The target is the protein phosphatase-like domain of a beta-lactamase hydrolase-like protein from unclassified Betaproteobacteria, though the chain shown may be only one domain of the whole. The binder is a minibinder of 73 residues.

Target sequence: MQQLLFTGLFMNHTPHWITDEIAISGQISVENLHDIKKMGFKSIICNRPDFESDKKQPTKISIENEAKNLGISFEFLPVSSNYQSEEEASKMATHLDKLPKPILAYCRTGGRCSSLIGLSVQLGFYKF
Starting binder sequence: RRRRFRSAQSLLQFFRLLFEYYRRNRRRRGRRGYVSFKRLIRFARKLFRKFAGDDPEAVREFRELLERVRRNQ

Structure prediction before any mutation:
């Protein structure tokens, strides 16, 4: 609906590194997980609820199962596109602190992941 | 502990995503409990100064980023 402020922001499945330990992306698929493993990711956080926008969205369980087969830790922390709570930010901070690094966080386009990470830092739950 | 931004460009990209998402969802959230635009700007300035404030090119890009964000509020 609204025009974007910046071009090229909505991410596909390709990870974009924020720090040496954290990357974000848009939606990933089961077939992406071998490349994700090869890139060295040890953990994945899914911030996207199942059945959100289209019929082609992979379920979190399908991603989780393949991640586990590859030895990649997986955490499901779904958040609404319209609002992220203090509790969700606290849980995100815990995952970012405790999970094996590097971590890939994904949602539909990367936006919620960025917002949730930003909120966790703003509230003092996580520190870069 | 290696929690540093990979580069000034990584930090700027993080801010672009953060502000784009905030702007797109601002109208839907109402006034309850969400970080104000003013606080978000303050957060970004503080974080930028800490990790990239001594890079003149990044400072120019950050200034332009903030100006664009303000103009589109």
């Amino acid at each position: 609906m609204q025009q974007l402020l910046f071009t090229g922001l909505f991410m596909n499945h390709t990870p974009h590194w924020i720090t040496d330990e954290i990357a974000i992306s848009g939606q990933i698929s089961v077939e992406n997980l071998h490349d994700i493993k090869k890139m060295g990711f040890k953990s994945i956080i899914c911030n996207r609820p199942d059945f959100e926008s289209d019929k082609k969205q992979p379920t979190k369980i399908s991603i989780e199962n393949e991640a586990k087969n590859l030895g990649i830790s997986f955490e499901f922390l779904p958040v609404s596109s319209n609002y992220q709570s203090e509790e969700e930010a606290s849980k995100m901070a815990t995952h970012l602190d405790k999970l094996p690094k590097p971590i890939l966080a994904y949602c539909r386009t990367g936006g919620r992941c960025s917002s949730l990470i930003g909120l966790s830092v703003q509230l003092g739950f996580y520190k870069f | 502990r290696r929690r540093r931004f990979r580069s000034a460009q990584s930090l700027l990209q993080f801010f672009r995503l953060l502000f784009e998402y905030y702007r797109r969802n601002r109208r839907r959230r109402g006034r309850r409990g969400y970080v104000s635009f003013k606080r978000l700007i303050r957060f970004a300035r503080k974080l930028f100064r800490k990790f990239a404030g001594d890079d003149p090119e990044a400072v120019r890009e950050f200034r332009e980023l903030l100006e664009r964000v303000r103009r589109n509020q």

The site on the target combines several surfaces. A strand runs through His16, Trp17, Ile18 and Thr19 into an acidic turn at Asp20 and Glu21. Beside it lie a polar loop, Ser81 to Gln84, and the stretch from Thr109 through Arg112 into the helix that carries Ser114, Ser115 and Gly118. Asp97 and the chain end, Tyr126 to Phe128, close one edge. The binder meets this site with an N-terminal loop and its first two helices.

Each round applies one or more edits to the incumbent, the best design so far; p.Ser10Ala means that the binder's Ser10 becomes alanine. All structures and all outcomes here are computed, and nothing has been measured in a laboratory.

In the first round, if the binder undergoes p.Ser10Ala/p.Ile41Ala, its complex with the target is predicted to form less readily, so the incumbent stays. Ser10, on the binder's first helix, packs against the target's Ile18, while Ala10 only grazes His16, Trp17 and Ile18. Residue 41, on the second helix, has no steady target contact before or after. Elsewhere, the binder's Arg3 and Asn25 lose hydrogen bonds to the target's backbone at Lys127 and Ser81. The thinner contact may contribute, but the edits arrive together and neither can be blamed alone.

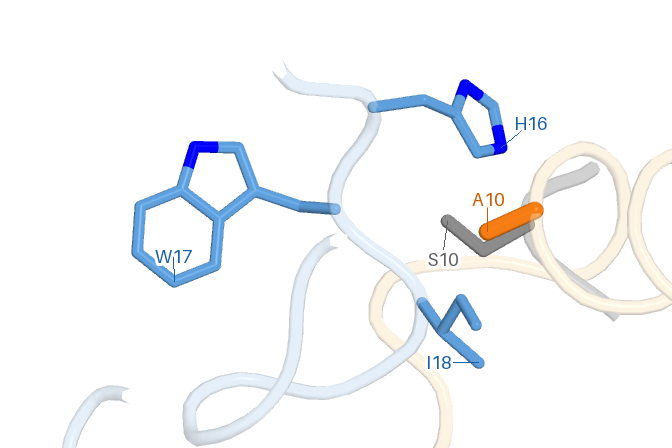
Close-up of p.Ser10Ala, with the old side chain in gray, the new one in orange and the target's His16, Trp17 and Ile18 in blue. Dashes in these pictures mark polar contacts in a single prediction; the text follows the consensus of the predictions, so the two can differ.

Carrying p.Tyr21Asp/p.Arg28Gln, the binder forms a predicted interaction that matches that of the incumbent, which stays. Tyr21, midway along the first helix, hydrogen-bonds to the target's Gln84 and to the backbone of Ser81, and packs on Ser81, Gln84, Gly111, Arg112 and Ser115. Asp21 keeps only Gly111 and adds a hydrogen bond to Ser115. Residue 28 packs on the target's Asn82 in either form. Aspartate is smaller but still polar, which may be why so much lost contact costs so little.

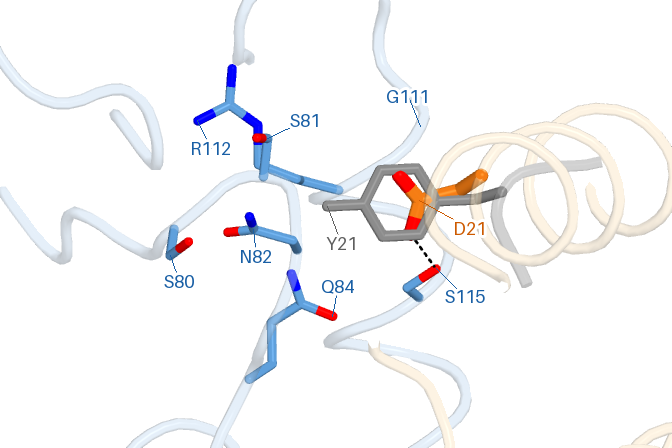
Close-up of p.Tyr21Asp beside the target's Ser80, Ser81, Asn82, Gln84, Gly111, Arg112 and Ser115.

For the variant p.Gln13Glu/p.Tyr34Gln, the predicted affinity change is a loss, and the incumbent stays. Gln13, on the first helix, grazes the target's Leu9, whereas Glu13 packs on His16. Tyr34, in the loop after that helix, packs on the target's Tyr83; Gln34 does too, and adds a hydrogen bond to the backbone of Gln84. On paper these are gains, so the contacts do not explain the loss.

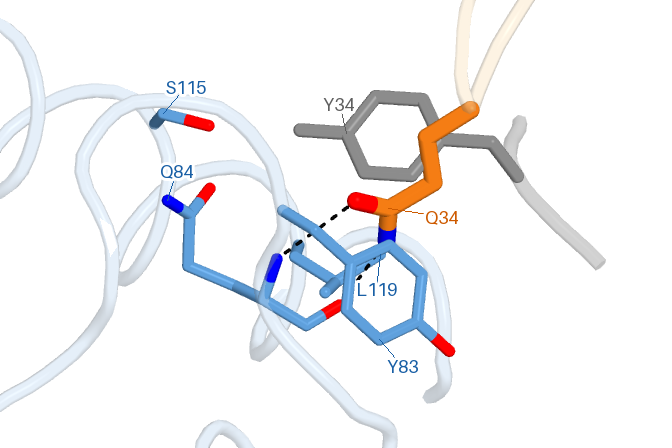
Close-up of p.Tyr34Gln beside the target's Tyr83, Gln84, Ser115 and Leu119.

If the binder undergoes p.Glu20His/p.Tyr21Val/p.Asn25Tyr/p.Arg27His, its complex with the target is predicted to form far less readily, and the incumbent stays. In the incumbent, Glu20 packs on the target's Leu4, Leu5 and Leu9 and hydrogen-bonds to the backbone of Leu5. Tyr21 has the polar contacts described above, Asn25 bonds to the backbone of Ser81, and Arg27 touches nothing steadily. The edited complex has no reliable predicted arrangement, so its new contacts cannot be read. Valine's side chain cannot hydrogen-bond as Tyr21 did, which may contribute, but four edits share the result.

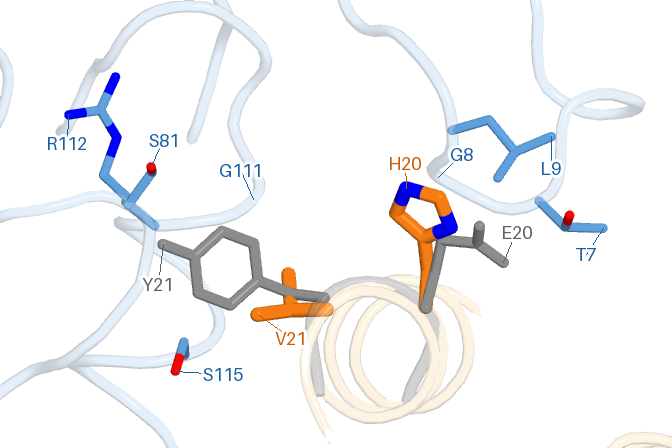
Close-up of p.Glu20His/p.Tyr21Val beside the target's Thr7, Gly8, Leu9, Ser81, Gly111, Arg112 and Ser115.

Carrying p.Phe5Tyr/p.Phe14Val/p.Glu20Met/p.Tyr21Asp, the binder forms a predicted interaction much weaker than that of the incumbent, which stays. Phe5, in the N-terminal loop, packs on the target's Ile18 and Phe128. Phe14, on the first helix, packs on Ile18, Ser114 and Ile117. Glu20 and Tyr21 start with the contacts already described. Again the model settles on no dependable arrangement. Valine offers much less greasy surface than phenylalanine, a possible factor at position 14, but the edits cannot be separated.

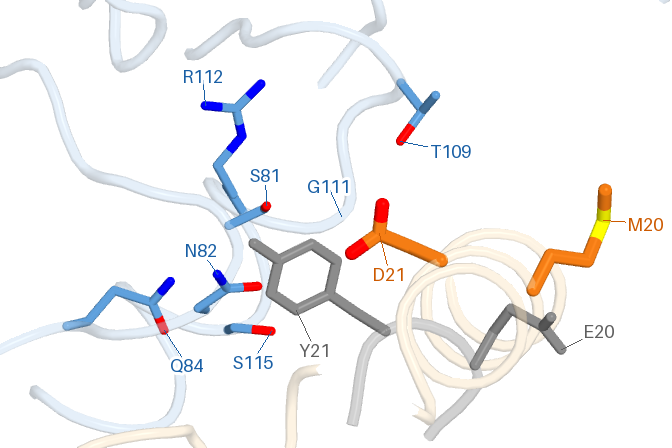
Close-up of p.Glu20Met/p.Tyr21Asp beside the target's Ser81, Asn82, Gln84, Thr109, Gly111, Arg112 and Ser115.

For the variant p.Glu20Arg/p.Arg23Asp, the predicted affinity change is a loss, and the incumbent stays. Glu20 gives up its packing on the target's Leu4, Leu5 and Leu9 and its bond to the backbone of Leu5. Arg23, one turn further along the first helix, gives up its packing on Leu5 and its hydrogen bond to the backbone of Gln3. Neither replacement finds a steady partner. Both positions reverse their charge, which may be what unsettles them, though the pair cannot be split.

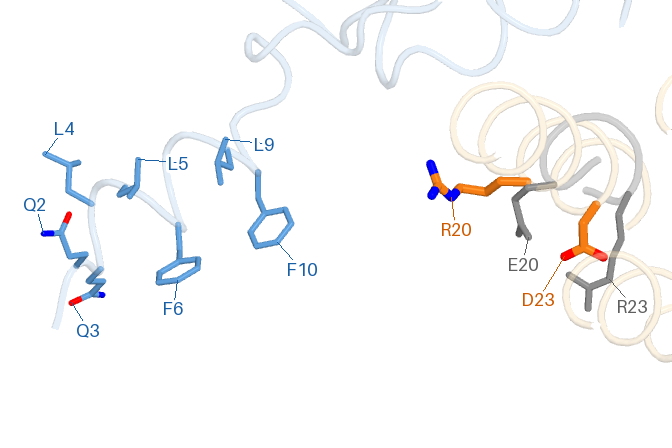
Close-up of p.Glu20Arg/p.Arg23Asp beside the target's Gln2, Gln3, Leu4, Leu5, Phe6, Leu9 and Phe10.

If the binder undergoes p.Arg2His/p.Arg6Val, its complex with the target is predicted to form far less readily, and the incumbent stays. Arg6, in the N-terminal loop, packs on the target's Trp17, pairs backbone to backbone with Ile18 and forms a salt bridge with Asp20. Val6 keeps the first two and adds packing on Thr19, but the salt bridge goes. Arg2 only grazes Asp20 and Glu21, and His2 has no steady contact. Valine has no charge to offer Asp20, a likely part of the cost, though Arg2 changed as well.

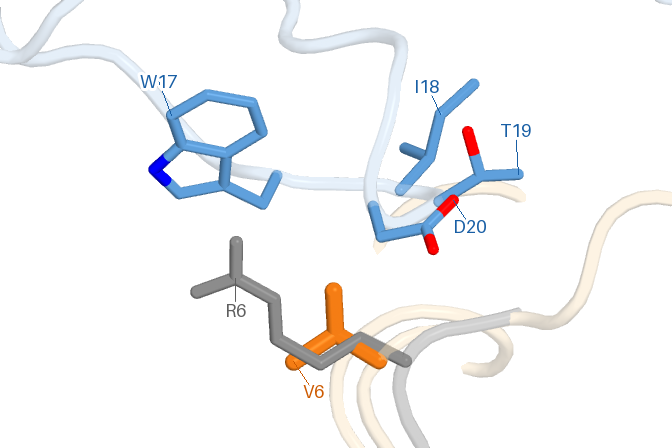
Close-up of p.Arg6Val beside the target's Trp17, Ile18, Thr19 and Asp20.

Carrying p.Arg6Met/p.Arg16Met/p.Leu17Phe/p.Arg24Phe, the binder forms a predicted interaction much weaker than that of the incumbent, which stays. Arg6 starts with its salt bridge to the target's Asp20. On the first helix, Arg16 packs on Phe6 and Leu9, Leu17 packs on Leu9 and Met11, and Arg24 hydrogen-bonds to the backbone of Gln2. No trustworthy arrangement emerges for the edited complex. Methionine, like valine, cannot pair with Asp20's charge, but with four edits this is only one candidate cause.

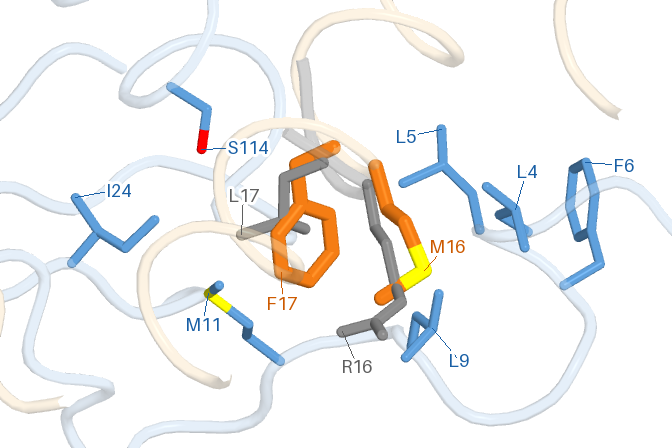
Close-up of p.Arg16Met/p.Leu17Phe beside the target's Leu4, Leu5, Phe6, Leu9, Met11, Ile24 and Ser114.

For the variant p.Leu18Met/p.Tyr21Asn/p.Asn25Gly/p.Val35Pro, the predicted affinity change is a gain, and it becomes the new incumbent. Leu18, on the first helix, grazes the target's Ser114, Ser115 and Gly118; Met18 packs on Ser114, and its backbone bonds to Ser115. Asn21 hydrogen-bonds to Gln84 and Ser115 while packing on Gly111, Arg112 and Ser115. Gly25 loses Asn25's bond to the backbone of Ser81, and Pro35 packs on Gln122 just as Val35 did. A compact polar side chain at position 21 may suit these polar neighbors, but the four edits share the credit.

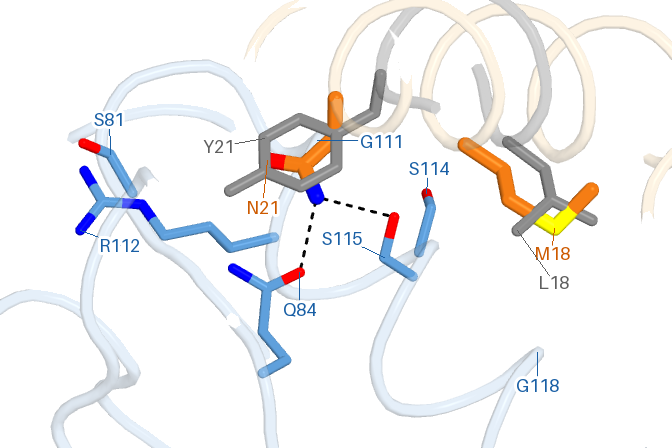
Close-up of p.Leu18Met/p.Tyr21Asn beside the target's Ser81, Gln84, Gly111, Arg112, Ser114, Ser115 and Gly118.

If the binder undergoes p.Gln13Tyr/p.Leu17Tyr, its complex with the target is predicted to form far less readily, and the incumbent stays. Residue 13 now packs on the target's His16, as glutamine or as tyrosine. Leu17 packs on Gly110, while Tyr17 spreads over Leu9, Ile24, Thr109, Gly110 and Gly111. More contact thus accompanies a much poorer prediction. The added bulk may carry a cost that the contacts do not show.

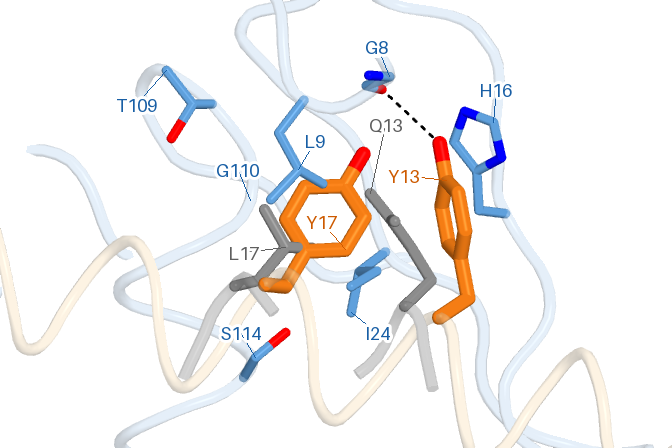
Close-up of p.Gln13Tyr/p.Leu17Tyr beside the target's Gly8, Leu9, His16, Ile24, Thr109, Gly110 and Ser114.

Carrying p.Gln13Thr/p.Arg24Glu, the binder forms a predicted interaction stronger than that of the incumbent, and it takes over that role. Thr13 still packs on the target's His16. Arg24, further along the first helix, merely grazes Thr109, whereas Glu24 forms a salt bridge with Arg108. Leu17 also gains packing on Gly111. Placing a negative charge near the target's arginine plausibly helps, although the two edits are not tested apart.

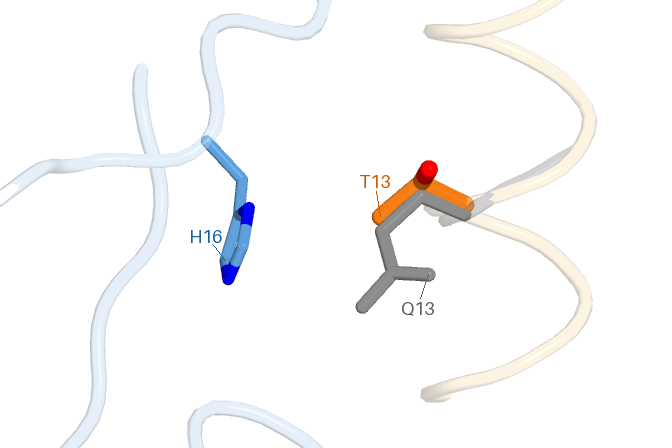
Close-up of p.Gln13Thr beside the target's His16.

For the variant p.Ser10Ala/p.Arg28Gln, the predicted affinity change is a gain, and it becomes the new incumbent. Ser10 now packs on the target's Ile18 and hydrogen-bonds to the backbone of Trp17; Ala10 keeps only the packing. Arg28, near the end of the first helix, bonds to Ser81 and packs on Asn82, while Gln28 grazes both. Glu24 gains packing on Ser81. Since the edited residues lose contact overall, the contacts do not account for the gain. Both edits appeared earlier without a gain, in other company and on a different incumbent.

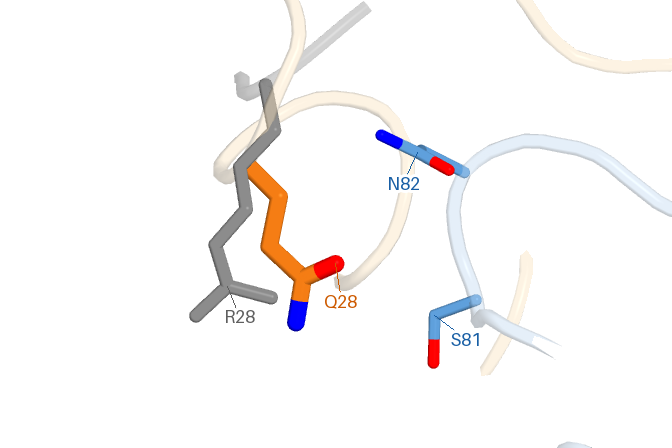
Close-up of p.Arg28Gln beside the target's Ser81 and Asn82.

If the binder undergoes p.Arg3Ile/p.Lys50Glu, its complex with the target is predicted to form less readily, and the incumbent stays. Arg3, in the N-terminal loop, forms a salt bridge with the target's Asp97 and packs on Tyr126 and Phe128. Ile3 packs on Thr19, Glu21 and Phe128 instead. Lys50, on the second helix, grazes Phe128, and Glu50 has no steady contact. Isoleucine cannot answer Asp97's charge, a likely contributor, though not an isolated one.

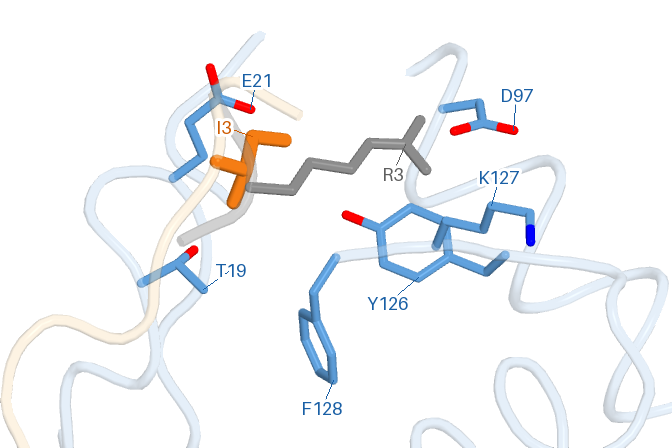
Close-up of p.Arg3Ile beside the target's Thr19, Glu21, Asp97, Tyr126, Lys127 and Phe128.

Carrying p.Phe5His/p.Arg6Tyr, the binder forms a predicted interaction much weaker than that of the incumbent, which stays. Phe5 packs on the target's Ile18 and Phe128, but His5 only grazes Trp17. Tyr6 still packs on Trp17 and touches Asp20, yet loses both the salt bridge and the backbone pairing with Ile18. The whole binder shifts, and Arg3 loses its contacts with Asp97, Tyr126 and Phe128. Tyrosine has no positive charge for Asp20, which may weaken this anchor, but position 5 changed too.

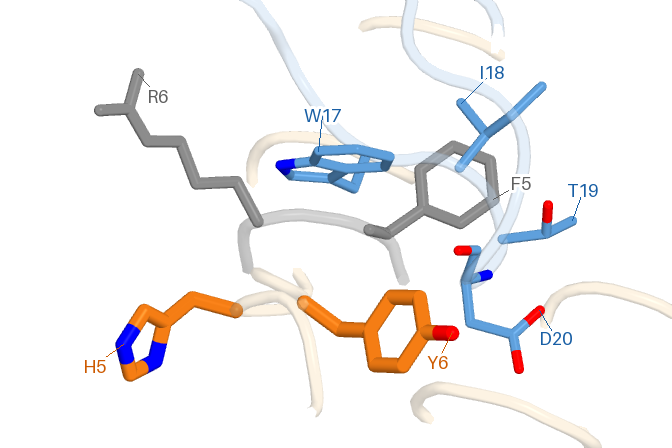
Close-up of p.Phe5His/p.Arg6Tyr beside the target's Trp17, Ile18, Thr19 and Asp20, with the old binder laid onto the new pose.

For the variant p.Arg3Phe/p.Phe5Trp/p.Arg29Lys, the predicted affinity change is a loss, and the incumbent stays. Phe3 packs on the target's Thr19 and Glu21, giving up Asp97, Tyr126 and Phe128. Trp5 keeps Ile18 and Phe128. Arg29, late on the first helix, packs on Asn82, which Lys29 only grazes. Phenylalanine, like isoleucine, leaves Asp97 without a charged partner, a plausible reason that the other edits keep from being certain.

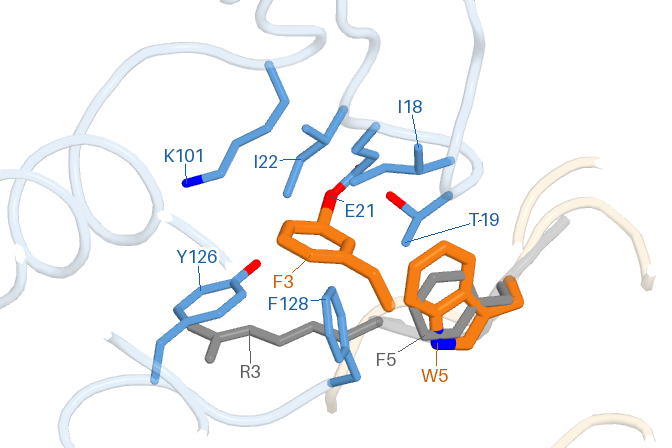
Close-up of p.Arg3Phe/p.Phe5Trp beside the target's Ile18, Thr19, Glu21, Ile22, Lys101, Tyr126 and Phe128.

If the binder undergoes p.Arg2Pro/p.Glu20Asp/p.Arg26Ala, its complex with the target is predicted to form more readily, and it becomes the new incumbent. Arg2 grazes the target's Glu21, and Pro2 has no steady contact. On the current incumbent, residues 20 and 26 have none either, before or after the edit. Elsewhere, Gln28 and Arg29 gain hydrogen bonds to the backbone of Asn82. Those may help, but nothing at the edited positions explains the gain.

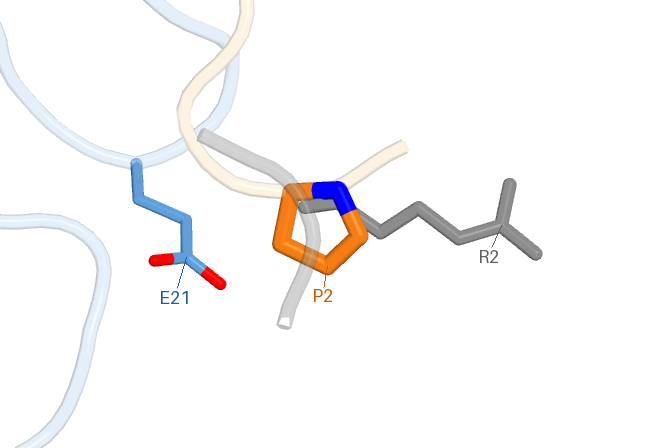
Close-up of p.Arg2Pro beside the target's Glu21.

Carrying p.Arg16Val/p.Gln28Glu/p.Phe51Trp, the binder forms a predicted interaction weaker than that of the incumbent, which stays. Val16 packs on the target's Leu5, where Arg16 had no steady contact. Glu28 trades Gln28's bond to the backbone of Asn82 for one to Ser81. Trp51, on the second helix, packs on Phe128 as Phe51 did. Meanwhile Asn21 loses its hydrogen bond to Ser81 and its packing there. That loss may matter, but no single edit can be held responsible.

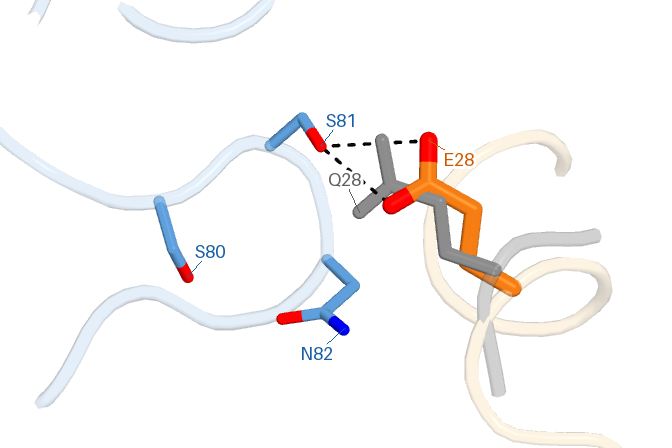
Close-up of p.Gln28Glu beside the target's Ser80, Ser81 and Asn82.

For the variant p.Gln9Glu/p.Leu17Phe/p.Asp20Asn/p.Phe43Leu, the predicted affinity change is a loss, and the incumbent stays. Phe17 reaches well beyond Leu17's contacts with the target's Gly110 and Gly111, touching Leu9, His16, Ile24, Thr109 and Ser114 as well. Asn20 gains hydrogen bonds to the backbone of Leu5 and Phe6. Glu9 loses a glancing touch on His16, and Leu43, on the second helix, keeps Phe43's packing on Gly118, Val121 and Gln122. However, the backbone hydrogen bonds from Phe14 and Met18 to Ser114 disappear. The larger ring at position 17 may disturb them, though this is not isolated.

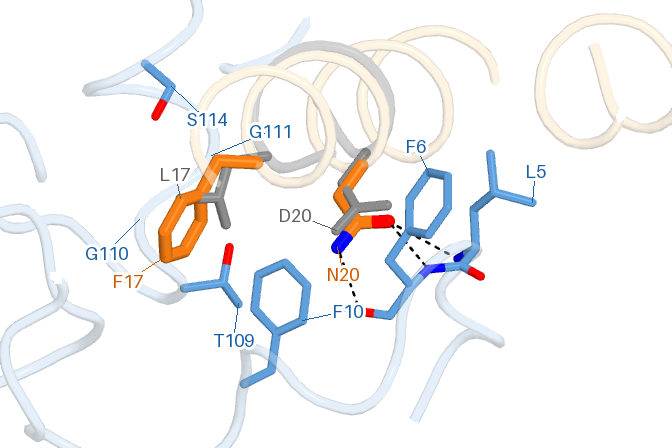
Close-up of p.Leu17Phe/p.Asp20Asn beside the target's Leu5, Phe6, Phe10, Thr109, Gly110, Gly111 and Ser114.

The best design overall is therefore the one that took over with p.Arg2Pro/p.Glu20Asp/p.Arg26Ala, built on the three earlier gains. Its predicted binding is far better than that of the starting design, and its modelled interface is confident.

Final binder sequence: RPRRFRSAQALLTFFRLMFDNYREGARQRGRRGYPSFKRLIRFARKLFRKFAGDDPEAVREFRELLERVRRNQ

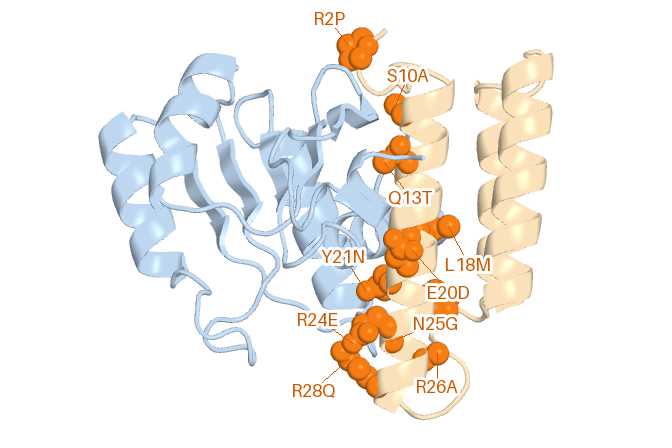
The whole final complex, with the target in pale blue, the binder in pale orange and the side chains that differ from the start as orange spheres.

What does this target want from a binder? The predictions favor a positively charged N-terminal loop against its acidic edge: Arg3 for Asp97 and Arg6 for Asp20. Uncharged replacements at either position always came with a loss, though never as lone edits. Between those arginines, and again at position 14, they favor phenylalanine against Ile18 and Phe128. Even tryptophan at position 5, which kept those contacts, sat in a losing set.

Along the first helix, small residues serve well at positions 10 and 13, over Ile18 and His16. Leucine at position 17 looks safer than phenylalanine or tyrosine, whose extra contacts never came with a gain. Position 21 favors a compact polar side chain facing Ser81, Arg112 and Ser115: asparagine came with a gain, aspartate once with parity, and valine with a large loss. Glutamate at position 24 suits the neighborhood of Arg108 and Ser81, and glutamine at position 28 suits Asn82. An acid at position 20 is favored over histidine, methionine, arginine or asparagine, for reasons the contacts do not show.

On the second helix, Phe43, Leu47 and Phe51 cover Gly118, Val121, Gln122 and Phe128 with greasy surface. This patch was hardly tested, so keeping it is the cautious choice. The main things to avoid are removing the charges that face Asp20 and Asp97, adding bulk at position 17, and treating more contact as proof of better binding. Because most edits came in groups, these remain leanings of the predictions, to be tested one change at a time.